Scientist: The surface this nanobody covers is a helical stretch and the neighbouring strands of a BLUF domain-containing protein from Sphingomonas.
The target sequence is MYRVVFTSRASSNFSRAEIKALCEAAAVRNEVNGITGLFLSDGSRFLQVIEGEEEDVDDLMRRIARNPRHHDIIIVSSHRIEHREFHNRTMSQPLYGVGDDPDDYVERIKEELKEVSDDHLKAMFIGFAFLARNARFRYE
The starting binder, numbered sequentially rather than by an antibody scheme, is QVQLQESGGGLVQPGGSLRLSCAASGSISGFFFMGWYRQPPGKQREWVATITADGSTIYADSVKGRFAISRDNAKNTVYLQMNDLKPEDTAVYYCNAFTIDYSSWGQGTQVTVSS

In silico complex, binder last:
Amino acid sequence: MYRVVFTSRASSNFSRAEIKALCEAAAVRNEVNGITGLFLSDGSRFLQVIEGEEEDVDDLMRRIARNPRHHDIIIVSSHRIEHREFHNRTMSQPLYGVGDDPDDYVERIKEELKEVSDDHLKAMFIGFAFLARNARFRYE
Amino acid sequence: QVQLQESGGGLVQPGGSLRLSCAASGSISGFFFMGWYRQPPGKQREWVATITADGSTIYADSVKGRFAISRDNAKNTVYLQMNDLKPEDTAVYYCNAFTIDYSSWGQGTQVTVSS
Repeated sequence: MYRVVFTSRASSNFSRAEIKALCEAAAVRNEVNGITGLFLSDGSRFLQVIEGEEEDVDDLMRRIARNPRHHDIIIVSSHRIEHREFHNRTMSQPLYGVGDDPDDYVERIKEELKEVSDDHLKAMFIGFAFLARNARFRYE
Repeated sequence: QVQLQESGGGLVQPGGSLRLSCAASGSISGFFFMGWYRQPPGKQREWVATITADGSTIYADSVKGRFAISRDNAKNTVYLQMNDLKPEDTAVYYCNAFTIDYSSWGQGTQVTVSS
């Protein structure tokens, strides 16, 4: 079983609705391929973790590299794991509403990750959320 | 891009202390996390400690209670205070950092713990 954590740059600044739609589409494909993980975005950058069998993770990473919606992929970590951290297929992205307190966003991400036992993995996502807490999504 | 350079390694006896420094060539305020990894002789690189943009710190189980990571944004420097050093802490220590736009690694500093 493998886990890859990576960042990428969005090809355009995305709205919250567009991010939700991307996450939902990814969840459908990932279910078919036995992939679990988590997806965060600030509208211009993506942070993702994917878990699955090595062959399926490799296939997904190749498809991700060809996806025109993003570029400049940076692998943060890639290694063999014994067990998944994201047993459910939740590719959730907590959405900012109008008037949301940035500190509440970070606390919601910490709550989302409370059952994750890998502290290094949690730190990656909390750090991203902290820098993204004032993100300027495109409004619709 | 910001470049990282480690310093402060050396030879130390078991039970001793060292402080590693990771000097950045520019502002570190844009890094969503910074950390230390190490590569023991003949082994793969392993994670040691991370400091996040919000100031949270986390440690590998093997170093908890002995190592402390900190950062000084004014000096654009990350530190690793290593106390109660053991022979198994012998490794090349690497600093790394991730921004939203890129990652950066230092060239490494040797730490040797030997009688």
How do they meet?

Colleague: All structures and binding effects here are computed, not measured. The binder's CDR1, CDR2 and framework cover the target's helical face from Asp119 to Leu131, while CDR3 reaches the strands at Arg9, Arg45, Ile74 and Val76. Each variant is compared with the best design so far, the template.

Scientist: What would you expect from changing the binder's Phe32 to Lys?

Colleague: Weaker binding, likely. Phe32, in CDR1, rests against the target's Thr7, Gly127, Phe128 and Leu131. With Lys, no reliable pose emerges, plausibly because this largely nonpolar patch cannot accommodate a charge.

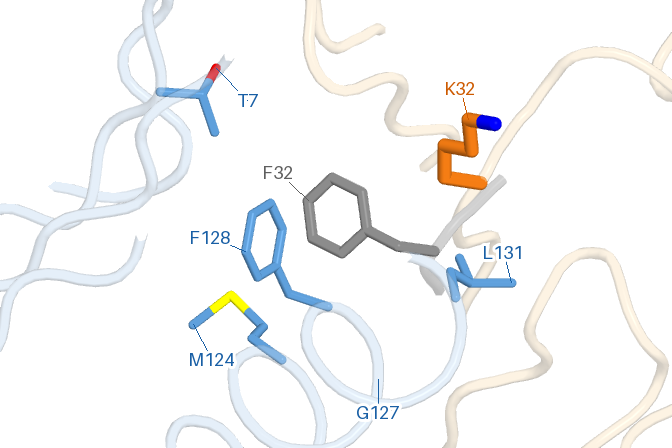
Phe32 to Lys near the target's Gly127, Phe128 and Leu131, with the old side chain gray, the new one orange and target residues blue. The close-ups each come from a single predicted structure, whose polar contacts are dashed; a bond that most other predictions lack is treated as absent in the text.

Scientist: Is Phe98 to Leu, in CDR3, likely to make the binder stickier?

Colleague: No, binding is likely unchanged. Phe98 lies on the target's Ile74 and Val76, whereas Leu keeps only Val76. The binder's Phe33 trades Val76 for His120 and Ala123, which may compensate. The template stays.

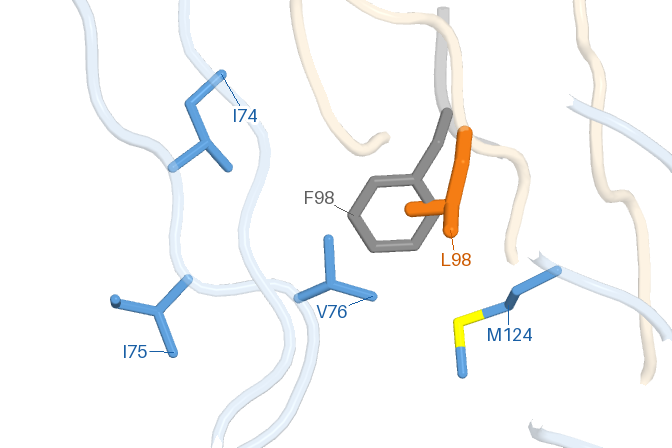
Phe98 to Leu beside the target's Ile74, Val76 and Met124.

Scientist: Do Ser29 to Tyr and Asp54 to Tyr together weaken the interaction?

Colleague: Yes, they are predicted to. Ser29 in CDR1 only grazes the target's Leu131, and Asp54 in CDR2 leans on its Phe130. Two bulky rings might crowd these sites, but the variant has no dependable pose, and neither substitution can be singled out.

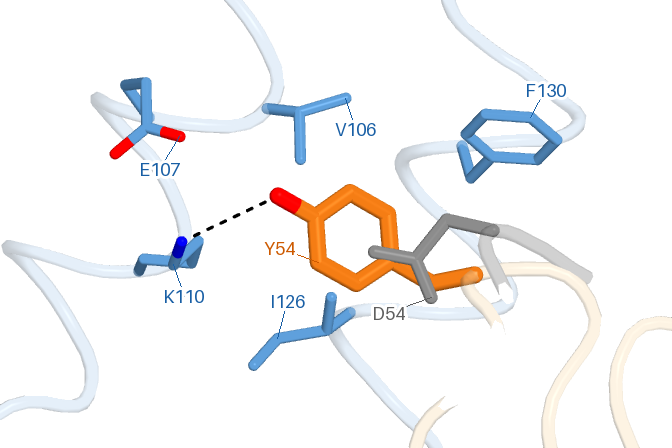
Asp54 to Tyr near the target's Lys110, Ile126 and Phe130.

Scientist: I'm tempted to drop Phe31 to Leu with Ala53 to Val. Would I miss a better binder?

Colleague: No, predicted binding declines. Phe31 in CDR1 just brushes the target's Leu131, while Ala53 in CDR2 sits against Phe130 and Leu131. A branched Val may not fit where a methyl group does, though the placement becomes uncertain and Leu31 could equally be responsible.

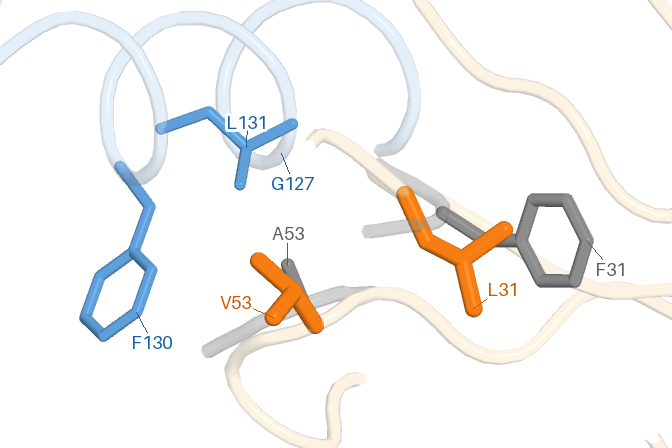
Ala53 to Val and Phe31 to Leu near the target's Gly127, Phe130 and Leu131.

Scientist: Is Phe31 to Tyr, alone, a favourable change?

Colleague: No, it is computed to be unfavourable. Only a hydroxyl is added, yet the model cannot place the binder with confidence. Phe31's faint contact with the target's Leu131 doesn't explain that.

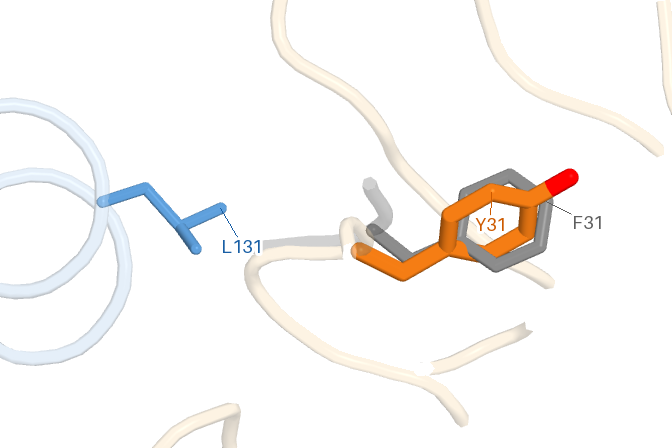
Phe31 to Tyr beside the target's Leu131.

Scientist: What would you expect from Phe32 to Tyr with Ile100 to Tyr?

Colleague: Probably weaker binding. Phe32 occupies the nonpolar patch around the target's Phe128, and Ile100 in CDR3 lies against its Arg45. No convincing arrangement appears for the variant. Burying a hydroxyl without a partner is costly, which could apply at either position.

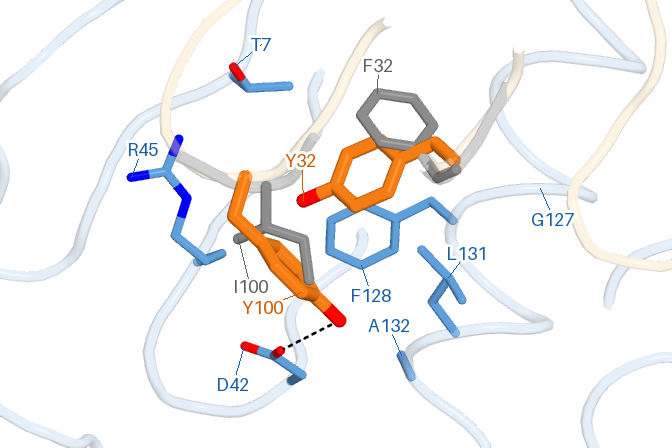
Phe32 to Tyr and Ile100 to Tyr near the target's Thr7, Arg45, Phe128 and Leu131.

Scientist: Is Ser29 to Asp with Ile100 to Phe likely to make it stickier?

Colleague: Yes, likely stickier, and this becomes the template. Ile100 meets only the target's Arg45, but Phe also reaches Phe128 and Leu131, bridging strand and helix. The binder's Phe33 also moves from Val76 to His120 and Ala123. Asp29 skims Leu131 just as Ser did, so the ring looks the likelier contributor, though neither substitution is isolated.

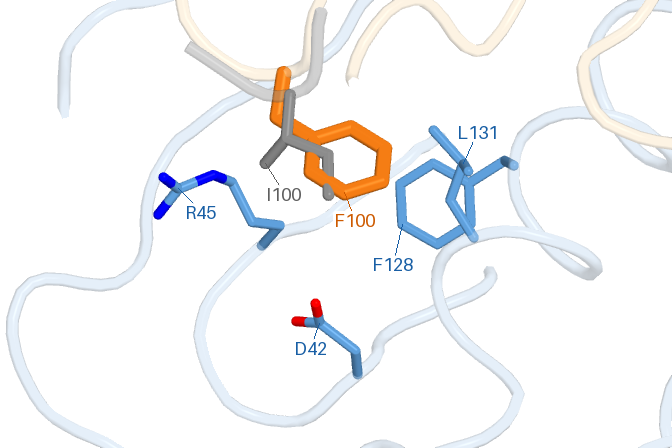
Ile100 to Phe beside the target's Arg45, Phe128 and Leu131.

Scientist: Does Phe33 to Asp with Tyr102 to Phe weaken the interaction?

Colleague: Yes, the predicted loss is large. Phe33 in CDR1 covers the target's His120, Ala123 and Met124, whereas Tyr102 in CDR3 hardly reaches Ile74. The variant finds no trustworthy pose. I suspect the cost of burying a carboxylate in place of a ring, although Phe102 may contribute.

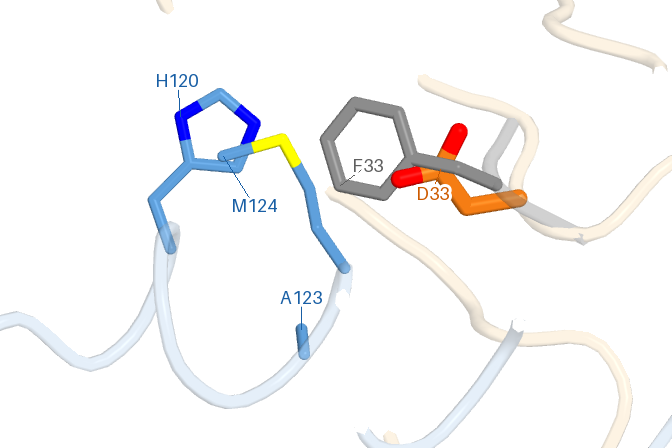
Phe33 to Asp facing the target's His120, Ala123 and Met124.

Scientist: Would skipping Tyr102 to Arg mean missing a better binder?

Colleague: No, modelled binding declines. Arg grazes the target's Ile74 much as Tyr does, so the effect may be indirect. The binder's Phe33 leaves His120 and Ala123 for Val76, and its Ala53 loses Phe130. A new hydrogen bond from the binder's Thr50 to His120 apparently doesn't make up for that.

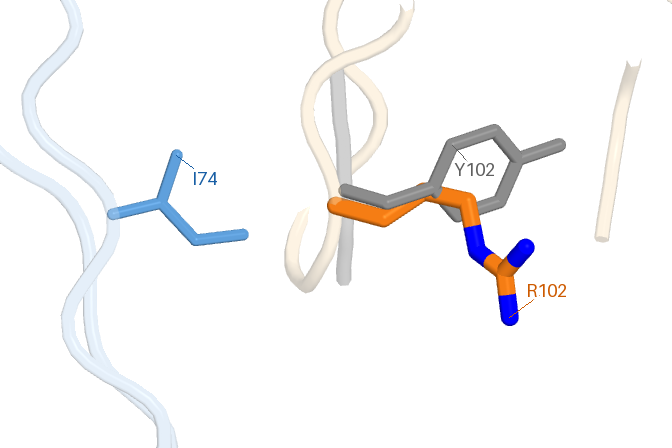
Tyr102 to Arg near the target's Ile74.

Scientist: Is Tyr102 to Ile with Ser103 to Tyr favourable?

Colleague: Neutral, by prediction, so the template stays. Both original residues skim the target's Ile74. Ile102 has no lasting contact, while Tyr103 settles on Val76 and the binder's Phe100 gains Thr7 and Arg9. Against that, the binder's Phe32 loses Thr7, Phe33 loses Ala123 and Trp47 loses His120. The exchanges seem to cancel.

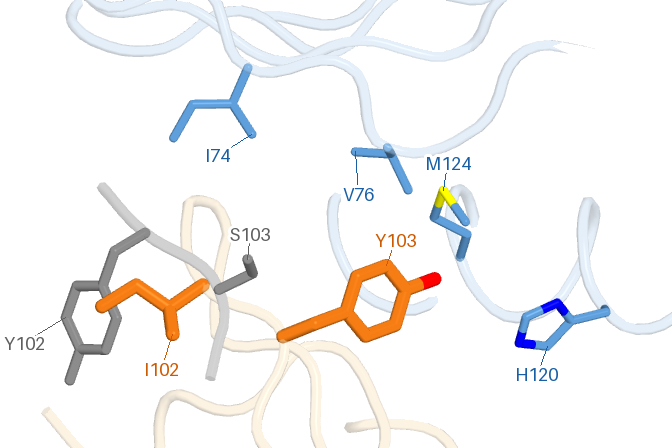
Ser103 to Tyr and Tyr102 to Ile near the target's Ile74 and Val76.

Scientist: What would you expect from Tyr102 to Gly?

Colleague: Stronger binding, probably, and it becomes the template. Gly gives up Tyr's marginal contact with the target's Ile74 and makes no steady one itself. Elsewhere, the binder's Phe32 and Phe98 gain Met124 and Ala53 gains Gly127, although Phe32 loses Thr7 and Gly127, and Ile58 loses His120. Glycine allows backbone angles that Tyr, Arg and Ile resist, so CDR3 may settle more comfortably.

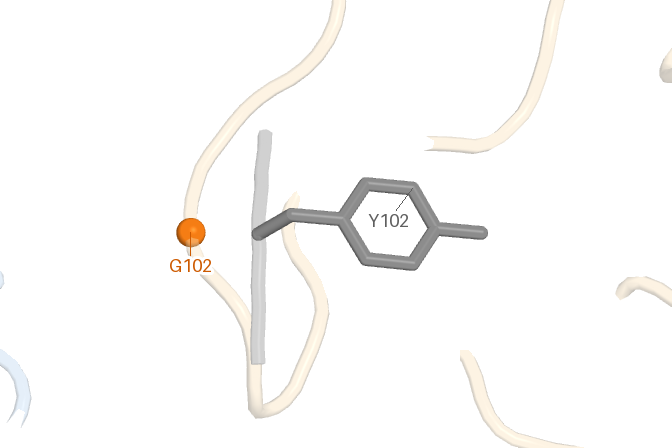
Tyr102 to Gly, with the old binder laid onto the new pose and no target residue close enough to draw.

Scientist: Are Phe32 to Val and Phe33 to Met likely to make it stickier?

Colleague: No, likely unchanged, and neither is carried forward. Val32 keeps the target's Met124 and Leu131 and swaps Phe128 for Gly127. Met33 keeps Ala123 and Met124 but loses His120. The binder's Phe100 also loses Ser8, Arg9 and a backbone hydrogen bond to Thr7. Still, the result suggests that nonpolar side chains can serve at 32 and 33 without being aromatic.

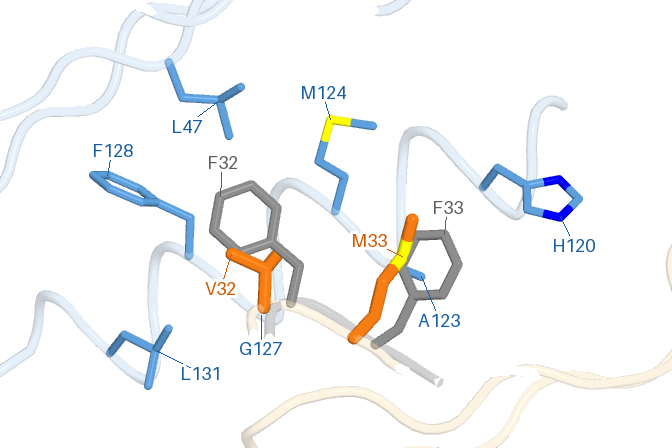
Phe32 to Val and Phe33 to Met against the target's Ala123, Met124, Gly127, Phe128 and Leu131.

Scientist: Does Phe32 to Ile with Ile58 to Phe weaken the interaction?

Colleague: No, it is predicted to tighten, making this the template. Ile32 holds the target's Met124 and Phe128 and exchanges Leu131 for Gly127. In CDR2, Ile58 touches only Asp119, while Phe spreads over Lys122 and Ala123 too. The binder's Trp47 gains Asp119 and its Phe100 gains Phe46. Broader coverage may explain the gain, but the two substitutions can't be separated.

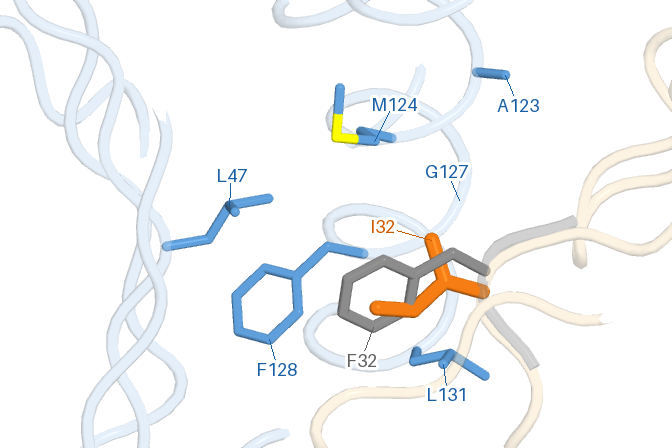
Phe32 to Ile beside the target's Met124, Gly127 and Phe128.

Scientist: I'm inclined to leave out Phe33 to Met on its own. Would I miss a better binder?

Colleague: No, it is modelled to bind about the same, so Phe33 stays. Met keeps the target's Ala123 and Met124 and adds His120, while the binder's Phe100 loses its backbone hydrogen bond to Thr7. A flexible hydrophobic chain seems an adequate stand-in for the ring.

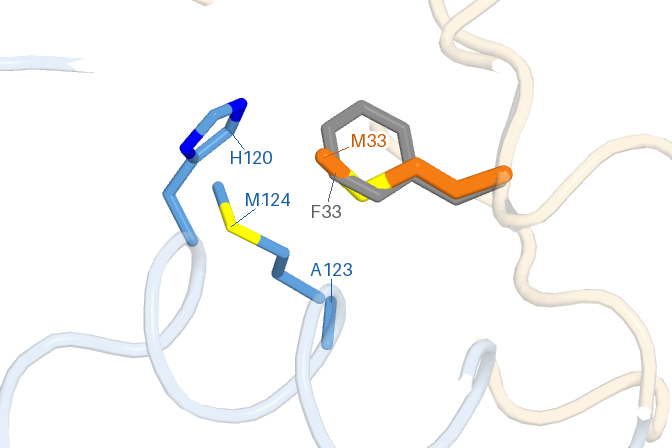
Phe33 to Met beside the target's His120, Ala123 and Met124.

Scientist: Is Thr52 to Tyr, in CDR2, a favourable change?

Colleague: No, it is predicted to be unfavourable. Thr52 touches only the target's Ala123. Tyr adds His120 and Met124, with a hydrogen bond to His120, but the whole binder shifts. Its Asp54 and Phe58 gain contacts, while Ile32 loses Gly127 and Phe128, and Phe33 loses Ala123. The larger ring seems to win its contacts by unseating CDR1.

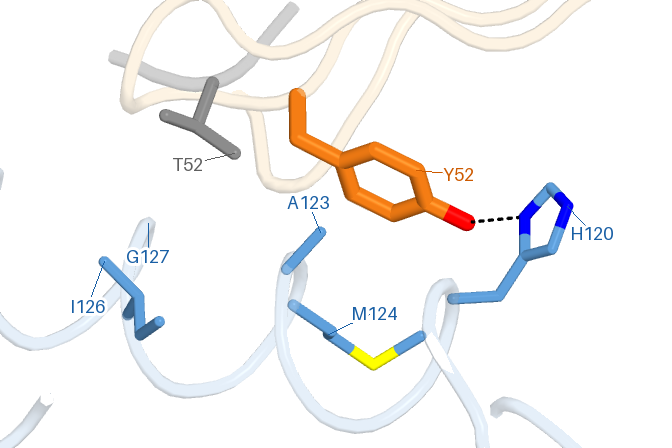
Thr52 to Tyr near the target's His120, Ala123 and Met124.

Scientist: What would you expect from Asp29 to Leu with Ser103 to Asn?

Colleague: Roughly unchanged binding, probably. Leu29 brushes the target's Leu131 as lightly as Asp does, and neither Ser nor Asn at 103 holds a contact. Both seem too peripheral here to matter much, and the template stays.

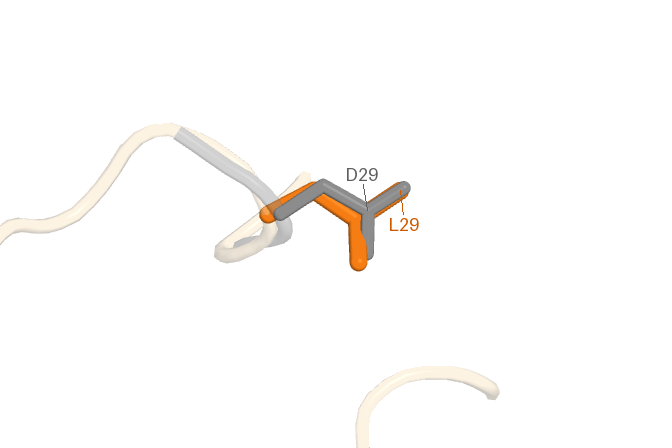
Asp29 to Leu, with no target residue near enough to draw.

Scientist: Which design comes out best overall?

Colleague: The one combining Ser29 to Asp, Phe32 to Ile, Ile58 to Phe, Ile100 to Phe and Tyr102 to Gly. It is predicted to bind far better than the start, with moderate confidence in the modelled interface.
Its sequence is QVQLQESGGGLVQPGGSLRLSCAASGSIDGFIFMGWYRQPPGKQREWVATITADGSTFYADSVKGRFAISRDNAKNTVYLQMNDLKPEDTAVYYCNAFTFDGSSWGQGTQVTVSS

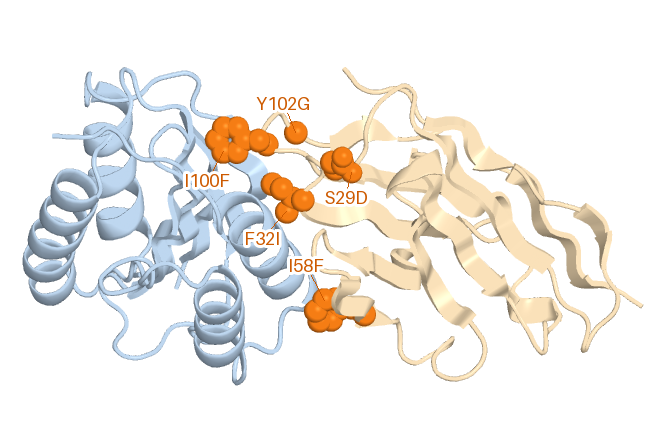
The whole final complex, with the target pale blue, the binder pale orange and side chains that differ from the start as orange spheres.

Scientist: So what does this target want from a binder?

Colleague: The predictions favour nonpolar cover for its helical face: Ile at binder position 32 against Met124, Gly127 and Phe128, Phe or Met at 33 over Ala123 and Met124, and Phe at 58 across Asp119, Lys122 and Ala123. They favour Phe at 100, spanning Phe128 and the strands around Thr7 and Arg45, and Gly at 102. Phe or Leu at 98 covers Val76. The support for Ile32, Phe58 and Phe100 comes from paired substitutions.

The best model also keeps small Thr52 and Ala53 against the helix, and three polar links: the binder's Tyr37 hydrogen bonds to His120, and its Asp54 and Asp101 form salt bridges with Lys110 and Arg9. The predictions argue against Lys at 32, probably Asp at 33, Tyr at 31 or 52, and Arg at 102. They favour added bulk only where it extends the contact without displacing the hydrophobic side chains already seated.